Interviewer: The starting design is an antibody Fv against a cupin type-2 domain-containing protein.

Target: MALPHAQSGEVASVRPLGAQLAGATTSAILKAGQLEVMRVVLPAGKAMREHQTQGEATVQCLEGAVEFHAGESVQLMQPGDFVHLAPRSPHALKAVKDSSVLLTICLVPG

Starting design: VH: QVQLVQSGAEVKKPGASVKVSCKAFGYTFTDYYIHWVRQAPGQGLEWVGWINLKKGETNYAQKFQGRVTMTRDTSISTAYMELSRLRSDDTAVYYCARDRKGPPALDIWGQGTMVTVSS VL: DIQMTQSPSSVSASVGDRVTIACRASESISNALNWYQQRPGKAPQLLIYAADTLQSGVPSRFSGSGSGTDFTLTINSLQPEDFATYYCQQSMFDTSTFGGGTKLEIK

The two are predicted to dock like this:
């Protein structure tokens, strides 16, 4: 069952899920003409496999801790950490502990 | 020419084990993951798991946890899947498939290995 | 585990028809959705990855669309060789799941 997307001008929360994180699944917050925004939920030890997007993207750690993998580079992201990705940049995430991240994707090719 | 060549068909009794091989040609074996996917007669595709060929790390579908072991021999560019404590519902064609770099997808498939488990 | 639901389970169509096949994920997988074709007696072949990108050598009559939870495979102007079974697969996370398949039959 998909969650309702936020409408234009509607306030949506991306606050940490806290106690609710353990039961949460990955969901879209919105998908519009030029942007897709989603909360990616990763239990400890789980990974989002290497992928890339046509347009630019950002990843923001909302809670927990995740490794950000790009090529041979591995960087730890903690809550509040943020990374920008150029178009078609391969990347992966691996959770060190129960985590959620905000993934924002530009749907317009770069 | 890039290809995956699998070992031949196997007939096994319930309770036995089977080990299927998958030899890679035409590319750098350890740069990719290998997935194993099975298909029972007349049924759909069922993901069994993957192996990271460089590191040997594996990840199995929960249904197979404790019964499947995936290994590789990098010196001969060969991946293996062993399934133990076989039952009749393990009768299937077992495929190996290469996971592409970049966005993950199974871009090269072996020809399949029929494993028949009969009492 | 992410469940992948394909519909319809089968479809009958004629050469030249346009056919769409749907795939729904139980949670958002962004664009990490792949499509495979399997002809009778053959191994599956990759058609589309990342929801909408054609694999090398795949005819342009195949197209994919969607993001999030809802995806479609479209085949324009069916050819005799297109009568096969089609599977979707999610590849976003470290476990993977296939849809149940859609059998495309000649009418």
């Amino acid at each position: 069952m998909a969650l309702p997307h936020a409408q234009s001008g509607e306030v949506a929360s991306v606050r940490p899920l806290g106690a609710q994180l353990a039961g949460a699944t990955t969901s879209a917050i919105l998908k519009a003409g030029q942007l897709e925004v989603m909360r990616v939920v990763l239990p400890a030890g789980k990974a989002m496999r290497e992928h890339q997007t046509q347009g630019e993207a950002t990843v923001q750690c909302l809670e927990g801790a995740v490794e950000f993998h790009a090529g041979e580079s591995v960087q730890l992201m903690q809550p509040g950490d943020f990374v920008h990705l150029a178009p078609r940049s391969p990347h992966a995430l691996k959770a060190v502990k129960d985590s959620s991240v905000l993934l924002t994707i530009c749907l317009v090719p770069g | 020419q890039v290809q995956l060549v699998q070992s031949g068909a196997e007939v096994k009794k319930p309770g036995a084990s089977v080990k299927v091989s998958c030899k890679a040609f035409g590319y750098t074996f350890t740069d990719y993951y290998i997935h194993w996917v099975r298909q029972a007669p007349g049924q759909g595709l069922e993901w069994v798991g993957w192996i990271n060929l460089k590191k040997g790390e594996t990840n199995y579908a929960q249904k197979f946890q404790g019964r499947v072991t995936m290994t590789r021999d990098t010196s001969i560019s060969t991946a293996y899947m062993e399934l133990s404590r076989l039952r009749s519902d393990d009768t299937a064609v077992y495929y190996c498939a290469r996971d592409r770099k970049g966005p993950p997808a199974l871009d090269i498939w072996g020809q399949g290995t029929m494993v028949t488990v009969s009492s | 585990d992410i469940q992948m639901t394909q519909s319809p389970s089968s479809v009958s169509a004629s050469v030249g028809d346009r056919v769409t096949i749907a795939c729904r994920a139980s949670e958002s997988i962004s664009n990490a959705l792949n499509w495979y074709q399997q002809r009778p007696g053959k191994a599956p072949q990759l058609l589309i990855y990342a929801a909408d990108t054609l694999q090398s050598g795949v005819p342009s009559r195949f197209s994919g669309s969607g993001s999030g939870t809802d995806f479609t495979l479209t085949i324009n102007s069916l050819q005799p060789e297109d009568f096969a079974t089609y599977y979707c697969q999610q590849s976003m996370f470290d476990t993977s799941t296939f849809g149940g398949g859609t059998k495309l039959e000649i009418k």

How does it sit?

Designer: Antibody residues carry HC or LC, for heavy or light chain, and are numbered sequentially; unprefixed residues are the target's. In CDR-H3, HC Asp99 forms a salt bridge with Arg49. CDR-L1 lies along Thr25 to Ser27 and reaches Met38, while CDR-L3 covers Leu42 and Met48 and makes backbone hydrogen bonds with Ala47 and Arg49. All structures and outcomes here are a model's predictions, not laboratory measurements.

Interviewer: Call the best design so far the template. Do HC p.Pro103Val, LC p.Ser91Arg and LC p.Phe93Leu together leave binding intact?

Designer: Yes, predicted binding is essentially untouched, so the template stays. LC Leu93 loses the ring's packing against Thr26, Leu42 and Met48, and two CDR-L3 hydrogen bonds disappear. The other substituted residues only graze the target. A new backbone bond from HC Gly102 to Gln52 may compensate.

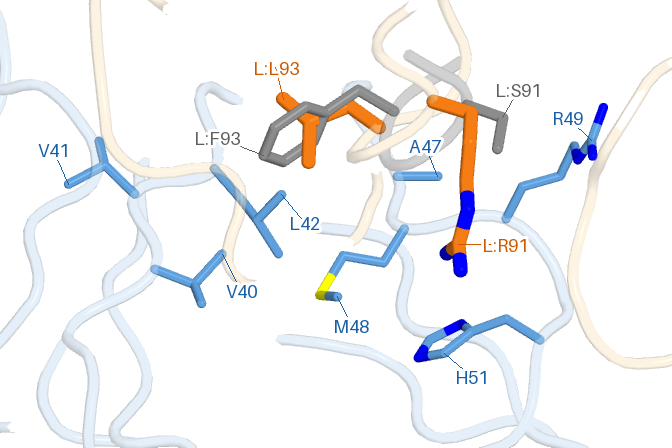
LC p.Phe93Leu and LC p.Ser91Arg, old side chains gray and new ones orange, with target residues including Leu42, Met48 and His51 in blue. Here and below, any dashes link polar atoms that lie close in one sampled model; some don't hold up in repeat predictions, and the text doesn't count them.

Interviewer: How does the HC p.Pro103Tyr mutant compare?

Designer: It is predicted to bind much as the template does, and is not kept. Proline skims Gln52, whereas tyrosine rests against His51, without evident benefit.

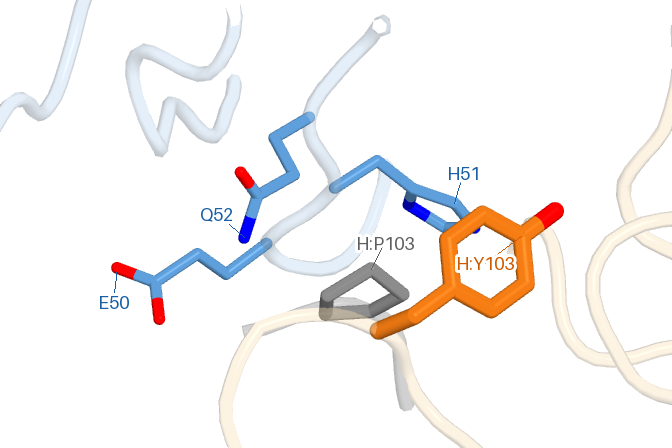
HC p.Pro103Tyr beside target Glu50, His51 and Gln52.

Interviewer: Weaker or stronger with HC p.Gly102Tyr, HC p.Pro104Lys and LC p.Ser30Asn?

Designer: Far stronger in the prediction, and this becomes the template. Where glycine hardly made contact, HC Tyr102 hydrogen-bonds to Glu50 and lies against it, His51, Gln52 and Pro90. LC Asn30 keeps Met38 and adds a bond to Glu36. HC Lys104 loses proline's His51 contact and brings a like charge near Arg49. This mutant alone cannot apportion the credit.

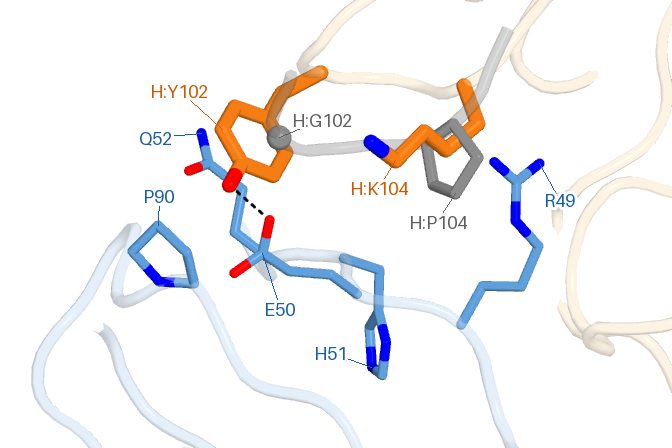
HC p.Gly102Tyr and HC p.Pro104Lys with target Arg49 to Gln52 and Pro90.

Interviewer: Is the effect of LC p.Ser28Ile on affinity positive, negative or null?

Designer: Negative, as modelled, so serine stays. Isoleucine adds contact with Ala28 and Met38, but the backbone bond to Thr26 goes, as does LC Asn30's bond to Glu36. The branched side chain may displace the loop.

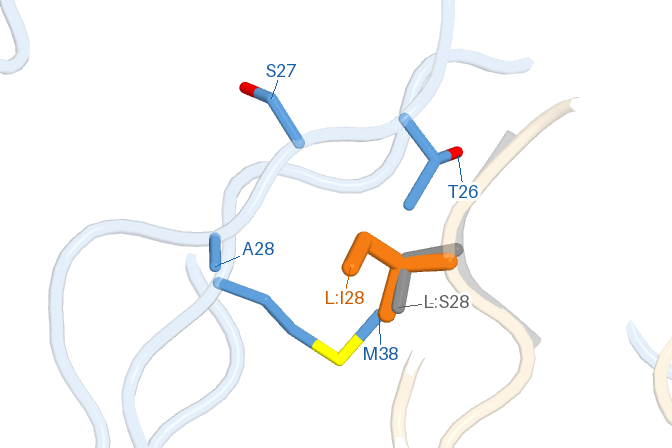
LC p.Ser28Ile near target Thr26, Ala28 and Met38.

Interviewer: Does HC p.Tyr102Ala leave binding intact?

Designer: No, it impairs predicted binding. Alanine retains only the Gln52 contact, giving up Glu50, His51 and Pro90. This isolates the tyrosine as a contributor, and it stays.

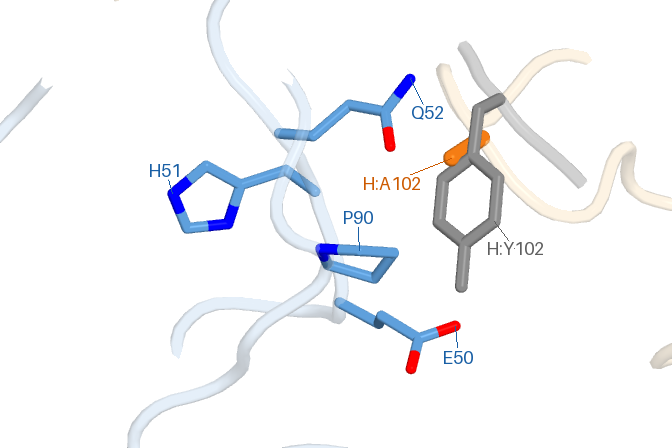
HC p.Tyr102Ala opposite target Glu50 to Gln52 and Pro90.

Interviewer: Describe how the LC p.Met92Leu mutant binds.

Designer: More weakly than the template, by prediction, so it is dropped. Both residues touch Met48 and bond to the Arg49 backbone, so the contacts don't explain the loss.

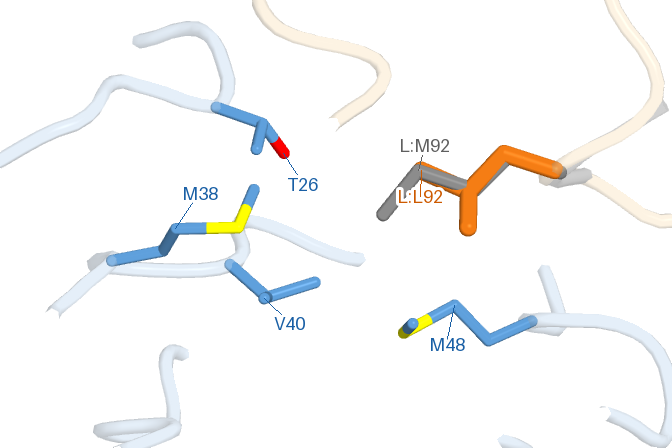
LC p.Met92Leu near target Met38, Val40 and Met48.

Interviewer: Weaker or stronger with HC p.Lys104Pro and LC p.Met92Phe?

Designer: Stronger, as computed, and both carry forward. LC Phe92 keeps methionine's contacts and also reaches Met38 and Val40, a hydrophobic patch suited to a broad ring. HC Pro104 still meets Arg49, without lysine's positive charge. Either change could be responsible.

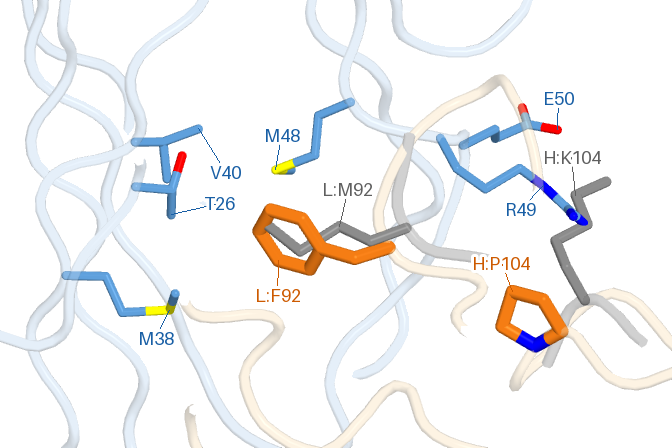
LC p.Met92Phe and HC p.Lys104Pro with target Met38, Val40, Met48 and Arg49.

Interviewer: Is LC p.Ser28Asn positive, negative or null?

Designer: Null for predicted affinity, so the template stands. Asparagine preserves serine's contacts, including the Thr26 backbone bond, and its extra reach to Met38 brings no clear gain.

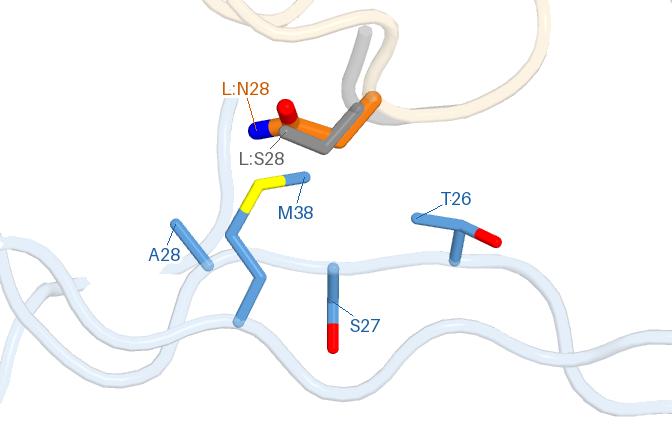
LC p.Ser28Asn beside target Thr26, Ser27 and Met38.

Interviewer: Does LC p.Asn30Ser leave binding intact?

Designer: Yes, and predicted binding improves, giving a new template. Serine, like asparagine, bonds to Glu36 and touches Met38, which leaves the gain unexplained.

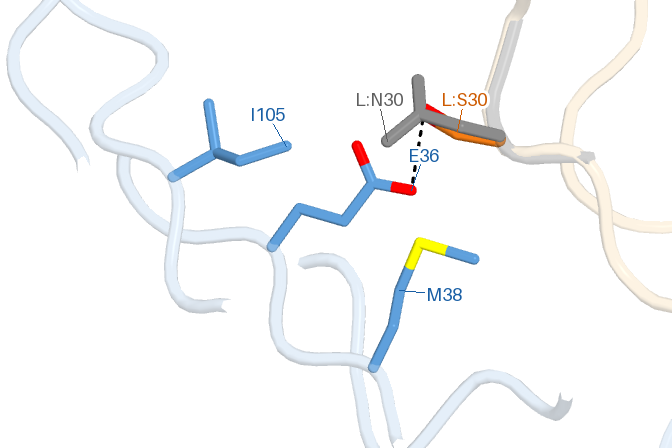
LC p.Asn30Ser with target Glu36, Met38 and Ile105.

Interviewer: How does the mutant with HC p.Lys101Phe and LC p.Ser30Val compare?

Designer: It is expected to bind far more weakly, and is discarded. LC Val30 keeps Met38 but has no hydroxyl for Glu36. HC Phe101, replacing a lysine with little contact, settles on Glu50, Gln52 and Pro90, while HC Tyr102 loses Glu50 and His51. The two rings may compete for one surface.

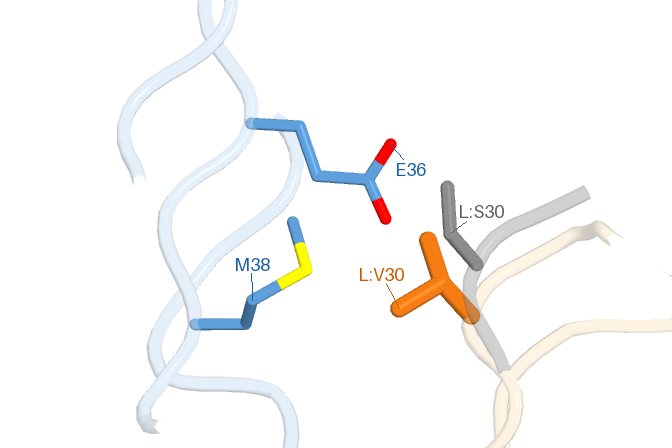
LC p.Ser30Val facing target Glu36 and Met38.

Interviewer: Weaker or stronger with HC p.Pro104His and LC p.Phe93Tyr?

Designer: Weaker in the model, so neither is kept. HC His104 stays against Arg49 and adds a bond to the Glu50 backbone; LC Tyr93 stays against Leu42 and Lys46 and adds one to Thr26. The contacts show no obvious cause, though new hydrogen bonds may not repay the cost of removing water from polar groups.

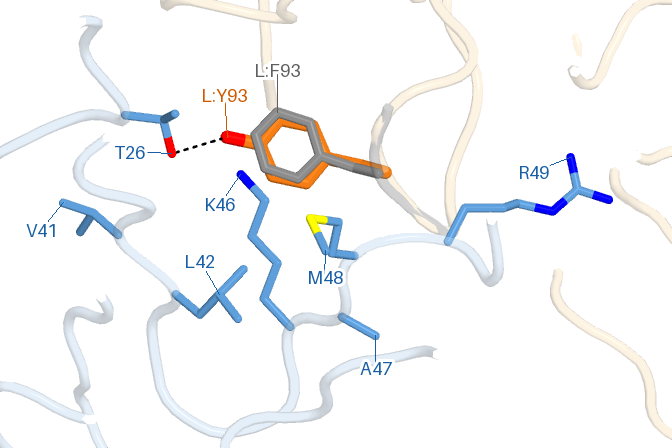
LC p.Phe93Tyr among target Thr26, Leu42 and Lys46.

Interviewer: Is LC p.Glu27Asn with LC p.Phe92Leu positive, negative or null?

Designer: Strongly negative for computed affinity, and the template holds. LC Asn27 bonds to Thr25 but forfeits glutamate's Lys46 salt bridge and Thr26 bonds. LC Leu92 no longer reaches Met38 or Val40. LC Ser30 and HC Tyr102 also lose contacts, so the damage may be spread widely.

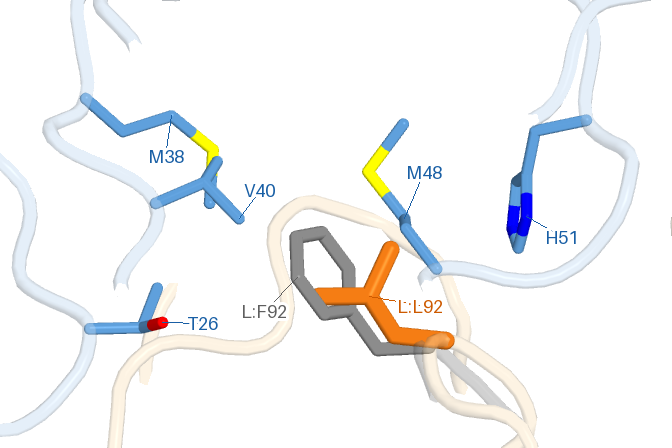
LC p.Phe92Leu near target Met38, Val40 and Met48.

Interviewer: Do HC p.Tyr102Gly, LC p.Ser30His and LC p.Phe93Tyr leave binding intact?

Designer: No, predicted binding suffers, and none carries forward. Glycine surrenders the tyrosine's packing and Glu50 bond, a likely cost given the alanine mutant. LC His30 keeps the Glu36 bond and reaches Ile105. LC Tyr93 bonds to Thr26 but leaves Lys46, while LC Glu27 loses a Thr26 bond.

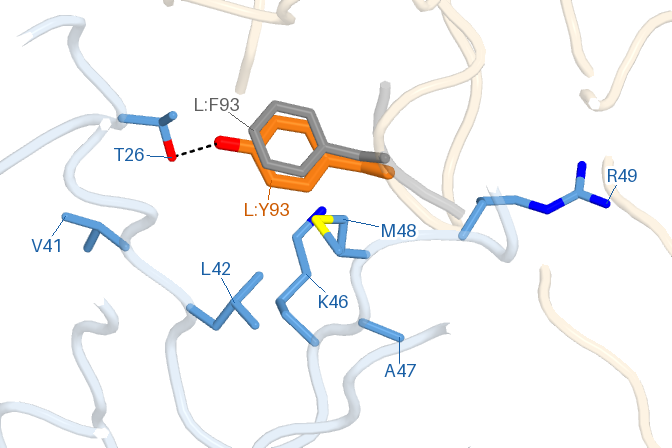
LC p.Phe93Tyr with target Thr26, Leu42 and Lys46 to Arg49.

Interviewer: Describe the mutant with HC p.Pro104Asn and LC p.Phe92Pro.

Designer: It is predicted to bind far more weakly than the template, which remains. LC Pro92 abandons the hydrophobic patch and loses the Arg49 backbone bond, plausibly because proline constrains the backbone and lacks an amide hydrogen. HC Asn104 merely brushes Arg49, where proline sat snugly.

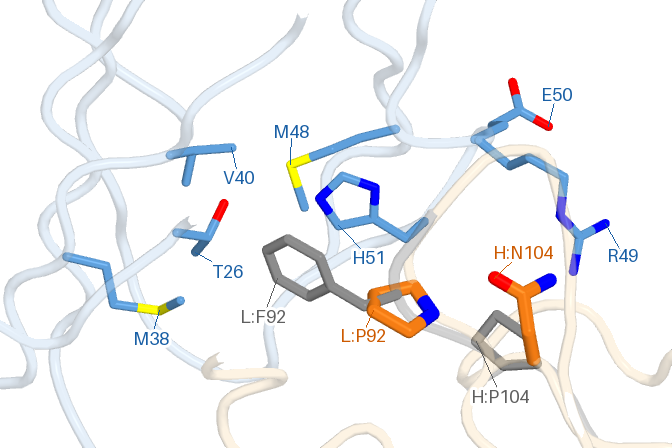
LC p.Phe92Pro and HC p.Pro104Asn with target Met38, Val40, Met48 and Arg49.

Interviewer: Weaker or stronger with HC p.Asp99Glu, HC p.Tyr102Ile and LC p.Phe93Tyr?

Designer: Far weaker, as modelled, so all are dropped. HC Glu99 retains the Arg49 salt bridge, but HC Ile102 loses His51 and the Glu50 hydrogen bond. LC Tyr93 again gains a Thr26 bond as LC Glu27 loses one. Their separate costs are unclear.

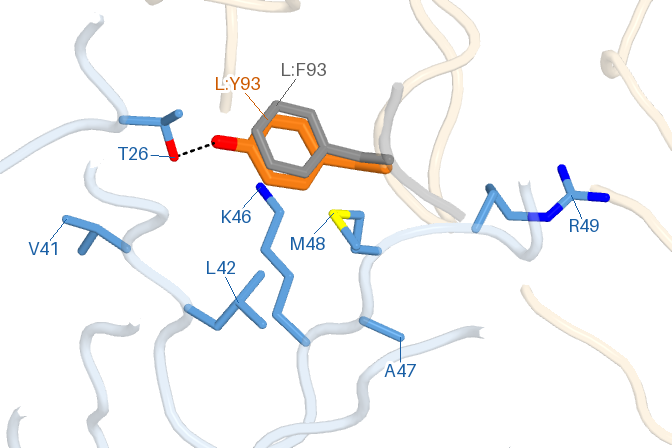
LC p.Phe93Tyr beside target Thr26, Leu42 and Lys46.

Interviewer: Is the effect of LC p.Ser28Leu positive, negative or null?

Designer: Negative in the prediction, so serine remains. Leucine adds Ala28 and Met38 contacts yet keeps the Thr26 backbone bond, so losing that bond cannot explain both this and isoleucine. Both reach Ala28, unlike the tolerated asparagine, suggesting that hydrophobic bulk fits poorly here.

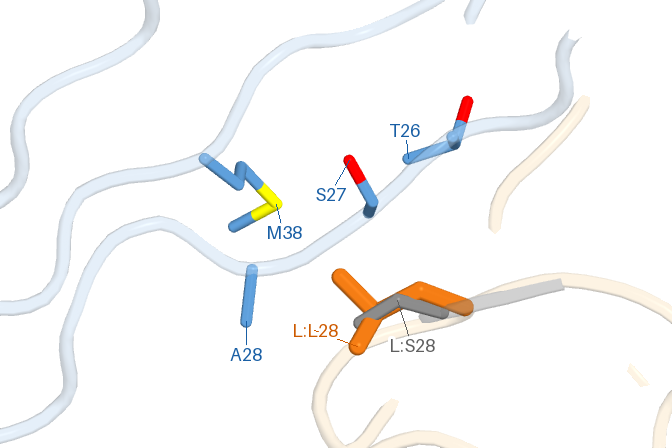
LC p.Ser28Leu near target Thr26, Ala28 and Met38.

Interviewer: Which design comes out best overall?

Designer: The one differing from the start by just HC p.Gly102Tyr and LC p.Met92Phe, since HC Pro104 and LC Ser30 are restored. It is predicted to bind far better than the start, with a confidently modelled interface.

Its sequence: VH: QVQLVQSGAEVKKPGASVKVSCKAFGYTFTDYYIHWVRQAPGQGLEWVGWINLKKGETNYAQKFQGRVTMTRDTSISTAYMELSRLRSDDTAVYYCARDRKYPPALDIWGQGTMVTVSS VL: DIQMTQSPSSVSASVGDRVTIACRASESISNALNWYQQRPGKAPQLLIYAADTLQSGVPSRFSGSGSGTDFTLTINSLQPEDFATYYCQQSFFDTSTFGGGTKLEIK

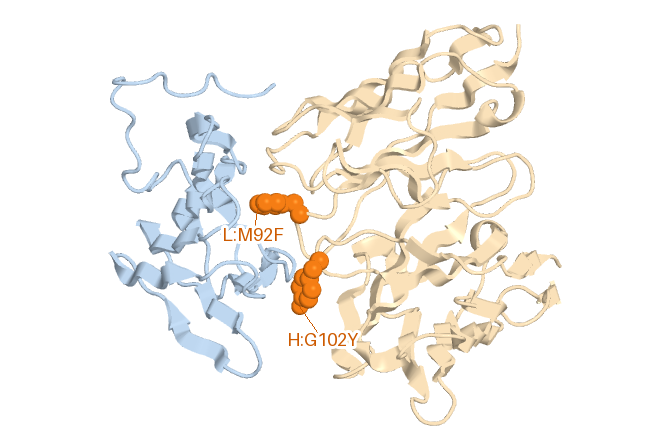
The final complex, target pale blue and binder pale orange, with HC Tyr102 and LC Phe92 as orange spheres.

Interviewer: What does this target want from a binder?

Designer: The predictions favor two aromatic anchors: HC Tyr102, spanning Glu50 to Gln52 and Pro90, and LC Phe92, covering Met38, Val40 and Met48, although only the tyrosine's contribution is isolated. Around them, the favored design pairs acidic HC Asp99 and LC Glu27 with Arg49 and Lys46, and sets small, polar LC Ser28 and LC Ser30 against Thr26 and Glu36. HC Pro104 rests on Arg49, LC Phe93 rests on Leu42, and CDR-L3 keeps its backbone bonds to Ala47 and Arg49.

The predictions discourage hydrophobic bulk at LC 28, removing the ring at HC 102, and leucine at LC 92. Proline at LC 92, tyrosine at LC 93, valine at LC 30 and a second ring at HC 101 are also suspect, though seen only in combinations. Extra contacts alone do not reliably improve predicted binding.